# Fitting a two-helix minibinder to a tail assembly protein

One arginine stands out on the target, a tail assembly protein. It sits at the edge of a largely hydrophobic, helical site, where the starting minibinder meets it with both backbone hydrogen bonds and a salt bridge.

Target sequence: MSVVVIQSNNIIPIDFGQFELQFQISDDNLVKREEHLNAVMDVGDKAKELKDSESLPLVKEVCQKAFDDLFGPEAFEKVYALSGNSAMETASMLLQALNGVIIEYRKRVEASNDSFTKYLK

Starting binder: MPSRRPSRSRRIDLLDELFRLVREAFRAIDDPGSPDAEEVAERIIAKLEELLPIKRRIEEEEEEE

In silico complex, binder last:
Amino acid sequence: MSVVVIQSNNIIPIDFGQFELQFQISDDNLVKREEHLNAVMDVGDKAKELKDSESLPLVKEVCQKAFDDLFGPEAFEKVYALSGNSAMETASMLLQALNGVIIEYRKRVEASNDSFTKYLK
Amino acid sequence: MPSRRPSRSRRIDLLDELFRLVREAFRAIDDPGSPDAEEVAERIIAKLEELLPIKRRIEEEEEEE
């Protein structure tokens, strides 16, 4: 007779239709996200000094840092190509992906807490 | 008299809001159980609804360039 240890699913898949990207829930990613968050803020401050002709490349750079931080290397390249090389469409997809990760991660945390609370009642 | 709201200035404001929202989203992912995370998700949805008209305007400007 063996005991089965149930491991929580630590991957949140985000479906872009033609491909799927995966957000991995881990402590290591939290440390890296803090570093990339600071880099994203630095880019935002520089945007206030740019000419209009330079604003779209900056959007592209922010999206690249964010997607690759969330999903790993080459994530931005796939989404940018899917968008038809549109920085603004990619930014829309970034916001949708961030929203999906937040909502799903929160649901998983709440589901875990509900299961534990059910046993204590 | 100077123009009140040129489209280039509005584009820069959109970029600033995008960067701030991305920052807040990353923080919400780091603390998904907090009330702040739910508020950020709601703000993302609201921003997406604002982006569609602005995205079309920017794309039209690129096409004309």

That arginine is the target's Arg106. The binder's first helix runs past target Leu37, Val59 and Leu98, and its second returns along target Leu95 toward Met88. All structures here are models, and every verdict on binding is a prediction computed from the modelled interface, not a measurement. Each variant is made from, and compared with, the incumbent, the best design so far. Mutated residues always belong to the binder.

## The end of the first helix

What happens with proline in place of Asp30, near the end of the first helix?

Result: Computed binding goes down sharply. The aspartate packs against target Leu30 and forms a salt bridge with target Arg33, while the variant has no reliable bound structure. Proline removes the charge and the backbone amide hydrogen together, and either loss could matter.

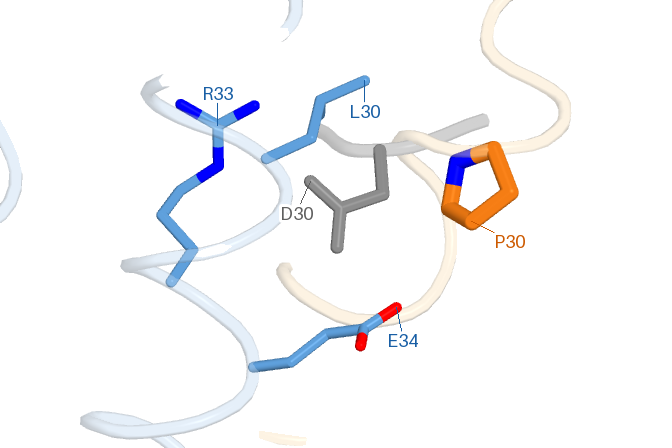
Proline in place of Asp30, laid onto the earlier design's pose near target Leu30, Arg33 and Glu34, with the old side chain gray, the new one orange and target residues blue. These views use one predicted model apiece and draw its polar contacts as dashes; the discussion ignores those that don't recur across predictions.

Is there room for leucine in place of Ala28, on the same helix?

Result: The variant is predicted to bind more weakly. Alanine rests against target Ile102, and with leucine the model cannot place the binder confidently. A methyl group may already fill the available space.

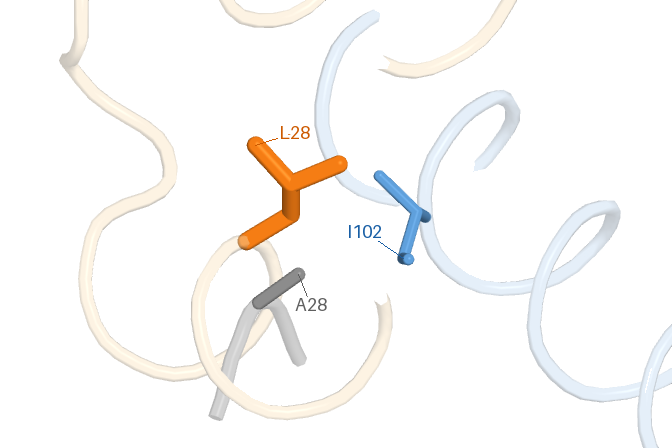
Leucine in place of Ala28, beside target Ile102.

## Along both helices

What about aspartate in place of Ile45, in the second helix?

Result: The mutation is predicted to be neutral, so the incumbent stays. Both side chains only graze target Asn99, which probably explains why such a different chemistry is tolerated.

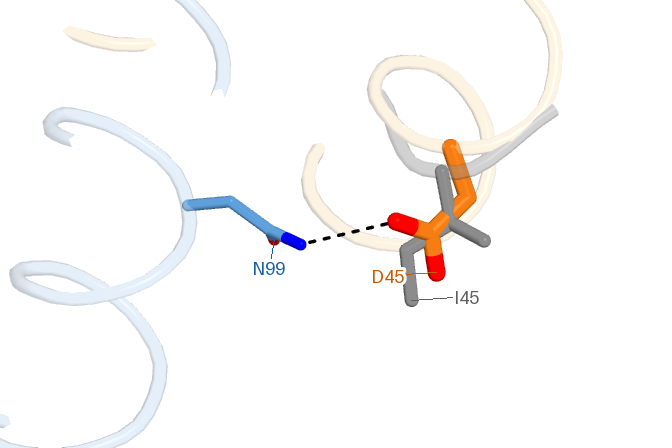
Aspartate in place of Ile45, beside target Asn99.

Does it matter if isoleucine stands in place of Leu48, a turn further on?

Result: The modelled interaction gets much weaker. Leucine lies against target Ser92, Leu95 and Gln96, whereas its isomer yields no dependable complex. Isoleucine branches closer to the backbone, so shape seems to count here as well as hydrophobicity.

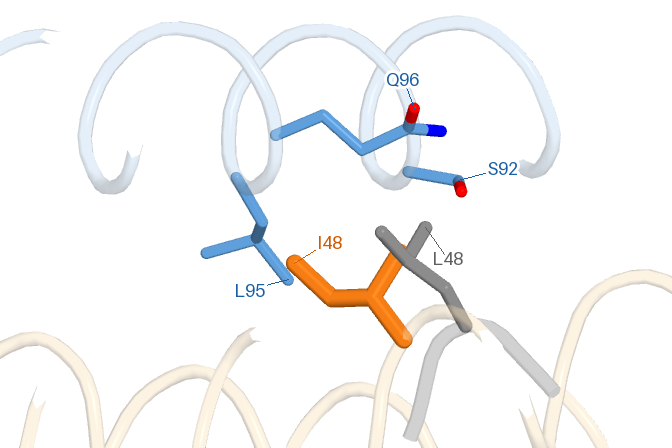
Isoleucine in place of Leu48, with target Ser92, Leu95 and Gln96.

What follows from lysine in place of Ile12, leucine in place of Pro35 and glutamine in place of Ala41, spread over both helices and the loop?

Result: Together they are predicted to be deleterious. The original residues make only glancing contacts: Ile12 near target Ala47, Pro35 near target Arg106, and Ala41 near target Ile102. The variant's placement is uncertain, and no single mutation can be blamed.

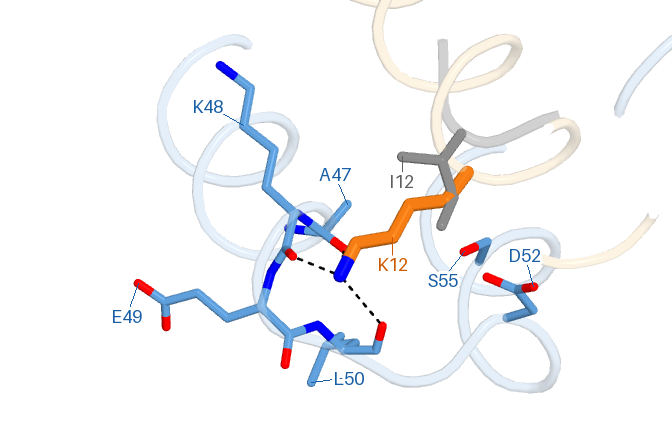
Lysine in place of Ile12, near target Ala47, Lys48, Leu50 and Asp52.

How does the binder take valine in place of Ala25, histidine in place of Arg27 and tryptophan in place of Glu59?

Result: Computed binding falls steeply. In the first helix, Ala25 packs against target Leu98 and Arg27 against target Leu37. In the second, Glu59 sits near the like charge of target Glu89. Removing that repulsion might seem helpful, but the variant has no trustworthy docked structure, and the three effects cannot be separated.

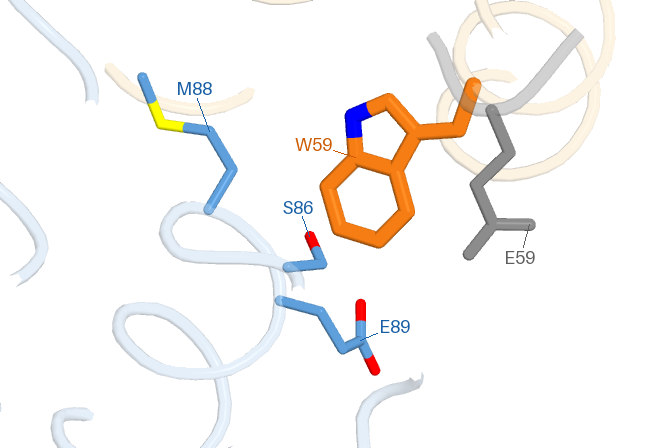
Tryptophan in place of Glu59, near target Ser86, Met88 and Glu89.

Can the second helix carry tyrosine in place of Ile44?

Result: The variant is predicted to bind far more weakly. Isoleucine nestles against target Leu95, Leu98 and Asn99, and tyrosine leaves the binding arrangement unresolved. A long ring with a polar tip is probably a poor match for this mostly aliphatic patch.

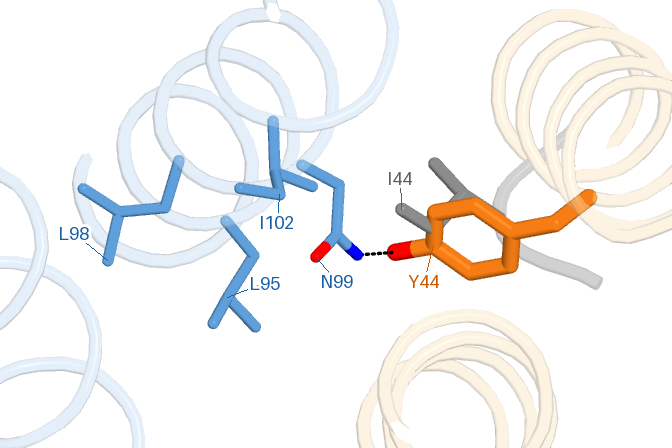
Tyrosine in place of Ile44, with target Leu95, Leu98, Asn99 and Ile102.

And proline in place of Ala25, within the first helix?

Result: This is predicted to be strongly deleterious. Alanine touches target Leu98, but the variant cannot be positioned with confidence. Proline interrupts helical hydrogen bonding and may distort a stretch that lies close against the target.

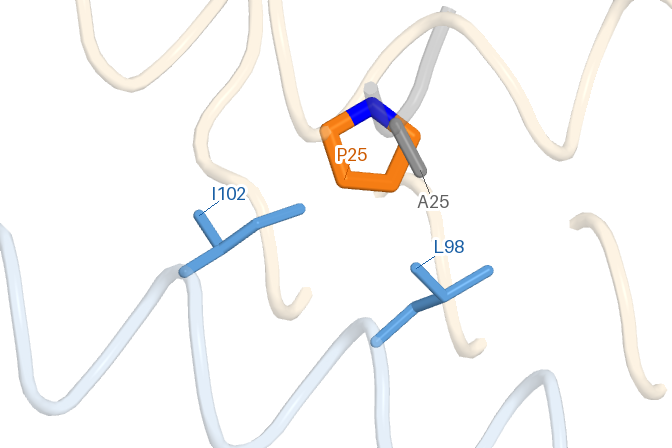
Proline in place of Ala25, laid onto the earlier design's pose near target Leu98 and Ile102.

## The region around target Asp52 and Met88

What does leucine in place of Ile58 do, late in the second helix?

Result: Computed binding is essentially unchanged, and the mutation is not kept. Isoleucine brushes target Leu56 and Met88, while leucine packs properly against Met88. Elsewhere, binder Ile12 gains target Lys48 and binder Leu21 loses target Leu95, so the changes may cancel.

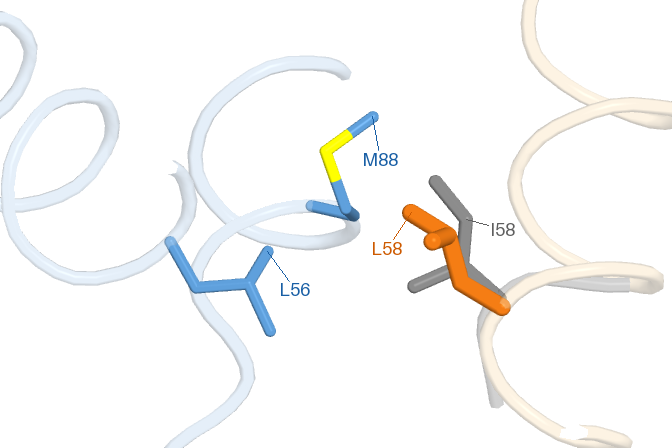
Leucine in place of Ile58, with target Leu56 and Met88.

What of tyrosine in place of Arg8, glutamate in place of Asp16 and threonine in place of Ile45?

Result: The modelled interaction gets weaker. In the incumbent, Arg8 lies against target Asp52, Asp16 forms a salt bridge with target Lys48, and Ile45 hardly reaches the target. No reliable complex emerges for the variant. Since position 45 tolerates aspartate, the two first-helix mutations are the likelier causes, though neither is tested alone.

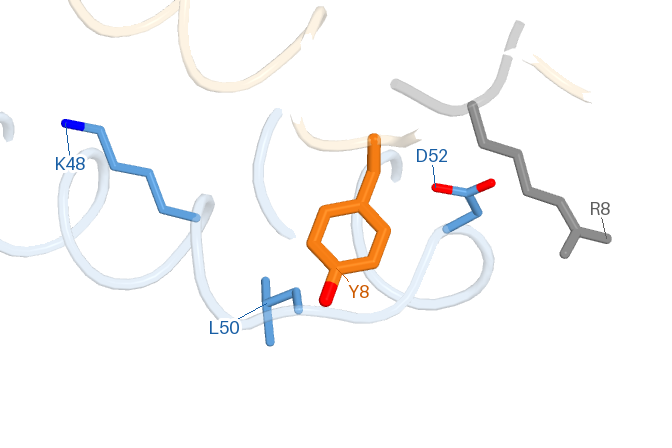
Tyrosine in place of Arg8, laid onto the earlier design's pose near target Lys48, Leu50 and Asp52.

How does methionine in place of Lys55 fare, in the second helix?

Result: Computed binding goes up greatly, and this variant becomes the incumbent. Lysine packs against target Met88 and Glu89 and forms a salt bridge with the latter. Methionine keeps only the Met88 contact, but binder Arg56 now pairs with Glu89, and binder Glu59 gains a hydrogen bond to target Ser86. An uncharged, flexible chain plausibly suits Met88 better while a neighbor takes over the charge pairing.

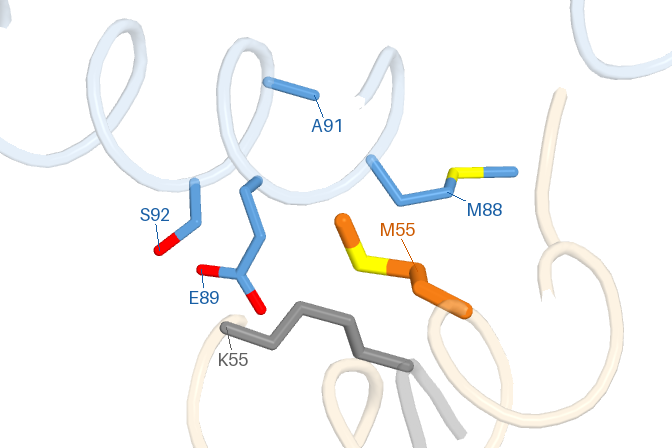
Methionine in place of Lys55, with target Met88, Glu89, Ala91 and Ser92.

## The second helix and its neighbors

Would phenylalanine in place of Leu48 suit the middle of the second helix?

Result: The variant is predicted to bind more weakly and is set aside. The ring still touches target Ser92 and Gln96 but loses target Leu95, leucine's hydrophobic partner. Taken with the isoleucine variant, this suggests a spot that fits leucine's particular shape.

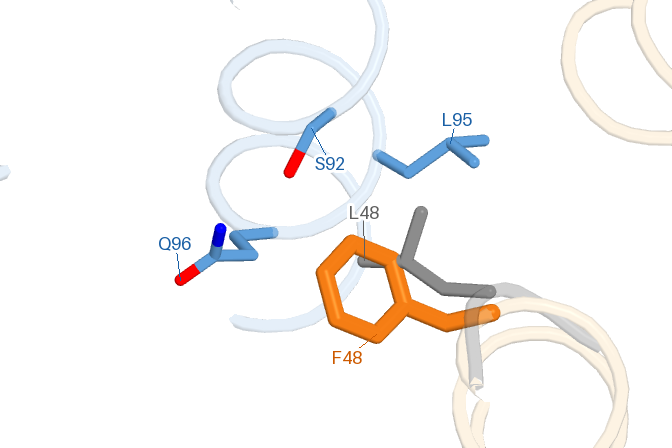
Phenylalanine in place of Leu48, with target Ser92, Leu95 and Gln96.

What changes with tyrosine in place of Glu38, early in the second helix?

Result: The mutation is predicted to be beneficial and is carried forward. Glutamate forms a salt bridge with target Arg106. Tyrosine gives that up but still packs against the arginine, reaches target Ile103 and hydrogen-bonds to target Glu110. This broader contact apparently outweighs the lost charge pair and some losses nearby, including binder Ser34's backbone hydrogen bond to Arg106.

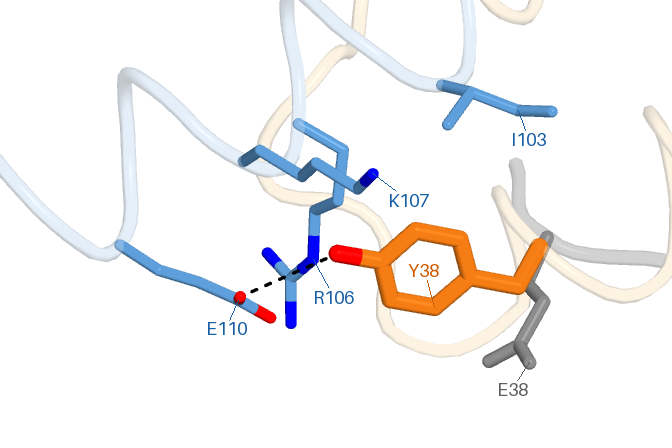
Tyrosine in place of Glu38, with target Ile103, Arg106, Lys107 and Glu110.

What comes of valine in place of Ile12, methionine in place of Leu52 and tyrosine in place of Glu62?

Result: Computed binding goes down, so the incumbent stands. Valine loses isoleucine's faint hold on the target, while methionine firms up a contact with target Ser92. Glu62 hydrogen-bonds to target Ser55 and the backbone of target Leu56, and tyrosine trades these for a bond to the backbone of target Ser53. That trade may be costly, but it is not isolated.

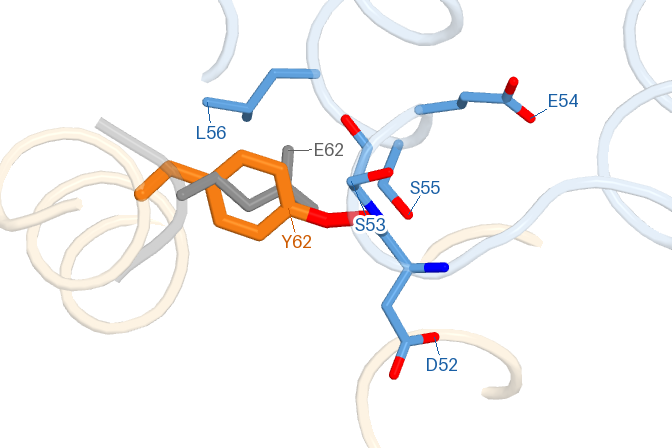
Tyrosine in place of Glu62, beside the target stretch from Asp52 to Leu56.

## The central face and its edges

How does the first helix respond to lysine in place of Ile12, isoleucine in place of Val22 and leucine in place of Phe26?

Result: The variant is predicted to bind more tightly and becomes the incumbent. Where isoleucine only skims target Lys48, Lys12 packs against it and hydrogen-bonds to its backbone. Ile22 keeps valine's contact with target Leu94 and adds target Leu95. Leu26 retains target His36 and Leu98 and gains Leu37, giving up the ring's contacts with Arg33, Ala66 and Leu70. The credit belongs to the set, especially as Lys12 also appears in an earlier variant with weaker computed binding.

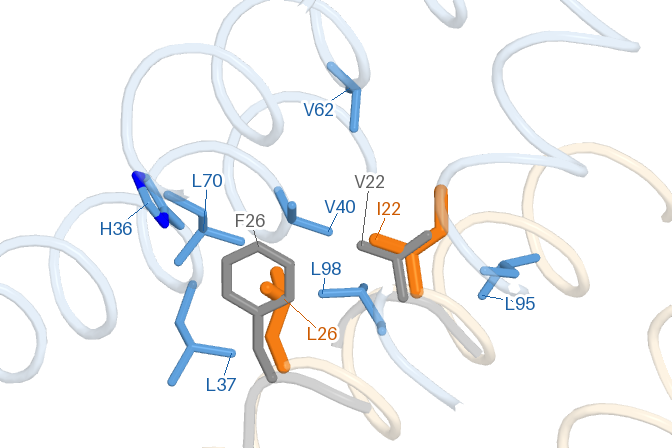
Leucine in place of Phe26 and isoleucine in place of Val22, with target His36, Leu37, Val40, Leu95 and Leu98.

Can threonine sit in place of Ala41, in the second helix?

Result: The modelled interaction gets far weaker. Alanine packs against target Ile103, whereas threonine meets target Asn99 and Ile102, and contacts shift along the first helix too. A larger side chain may reseat the binder, which would also fit the earlier variant containing glutamine here.

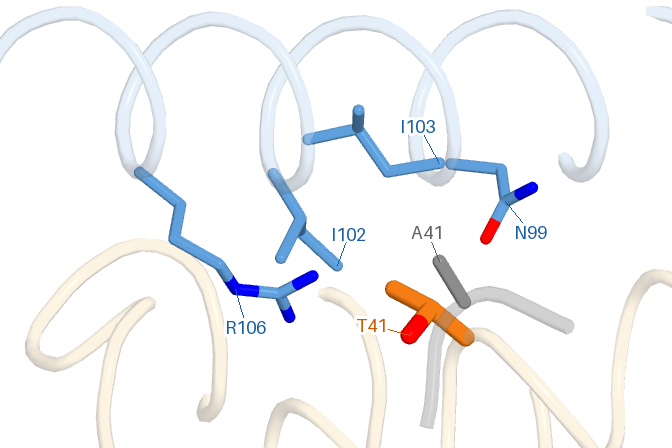
Threonine in place of Ala41, with target Asn99, Ile102, Ile103 and Arg106.

What about leucine in place of Ala25, back on the first helix?

Result: Computed binding drops sharply. Leucine keeps target Leu98 and adds target Leu95, but binder Ala28 loses target Ile102 and binder Leu26 loses target His36. The extra bulk may push the helix out of position. Along with the valine and proline variants, this points to a tight space suited to alanine.

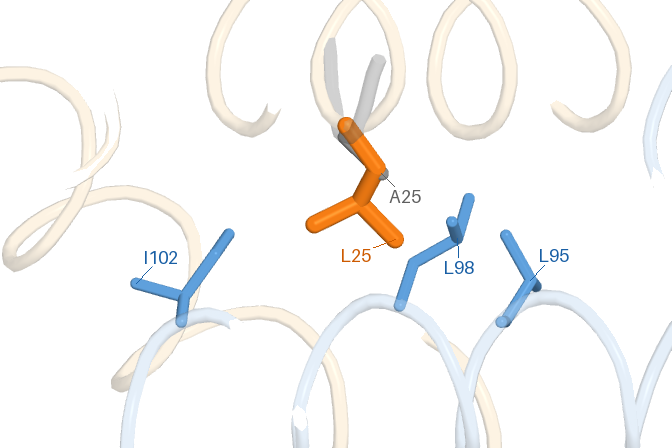
Leucine in place of Ala25, with target Leu95, Leu98 and Ile102.

Does glutamate in place of Pro32, in the loop, make a difference?

Result: The mutation is predicted to be neutral and is not adopted. Glutamate preserves the contact with target Tyr105, adds target Leu30 and forms a salt bridge with target Arg33. The contacts do not explain why these additions bring no computed gain.

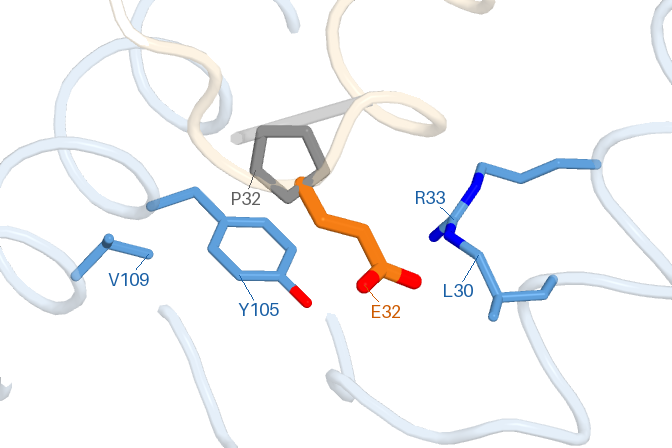
Glutamate in place of Pro32, with target Leu30, Arg33, Tyr105 and Val109.

What happens with leucine in place of Glu59, late in the second helix?

Result: This is predicted to be strongly deleterious. In the incumbent, glutamate hydrogen-bonds to target Ser86 and the backbone of target Ala87. Leucine keeps the packing against target Leu56 and Met88 but can make neither bond. The position appears to need a hydrogen-bond acceptor, which tryptophan in the earlier triple variant also lacks.

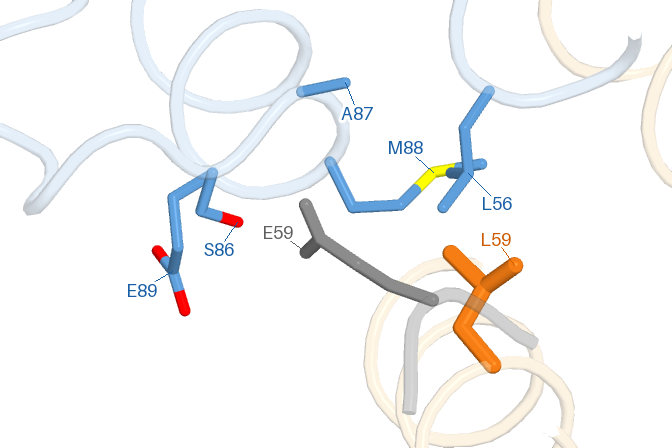
Leucine in place of Glu59, with target Leu56, Ser86, Ala87, Met88 and Glu89.

## What the site asks of a binder

The best design overall carries Lys12, Ile22, Leu26, Tyr38 and Met55. Its modelled interface is confident, and it is predicted to bind much more tightly than the starting binder.

Final binder: MPSRRPSRSRRKDLLDELFRLIREALRAIDDPGSPDAYEVAERIIAKLEELLPIMRRIEEEEEEE

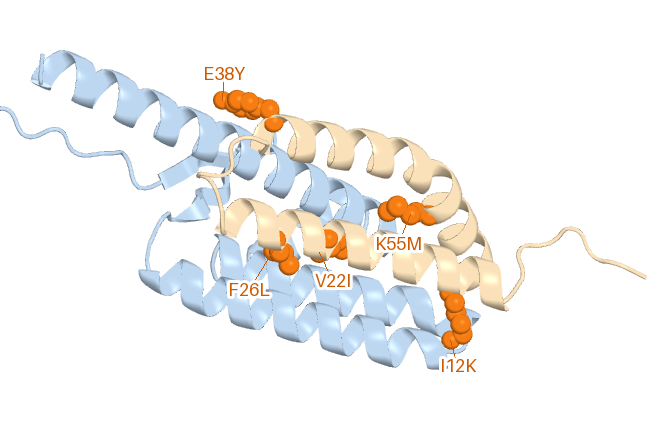
The whole final complex, with the target pale blue, the binder pale orange and side chains that differ from the start as orange spheres.

The predictions favor a closely fitted hydrophobic center. Binder Phe19, Ile22, Leu26 and Ile29 cover the target from Val59 to Ile102. Lys12, Ile22 and Leu26 are supported only as a group, and Phe19 and Ile29 are never varied. Binder positions 25, 28 and 41 do best with alanine, position 44 with isoleucine and position 48 with leucine.

Toward the edges, the predictions favor methionine at binder position 55 against target Met88, and tyrosine at 38 along target Arg106 and Glu110. They also favor keeping binder Asp30 for target Arg33, Glu59 for target Ser86 and, less certainly, Glu62 for target Ser55. Binder positions 32, 45 and 58 tolerate the single mutations tried.

The changes to avoid are proline in the first helix's contact stretch, extra bulk at the close-packed alanines, reshaped side chains at 44 and 48, and a hydrophobic replacement for Glu59. Against this target, an added contact or salt bridge does not by itself mean tighter predicted binding.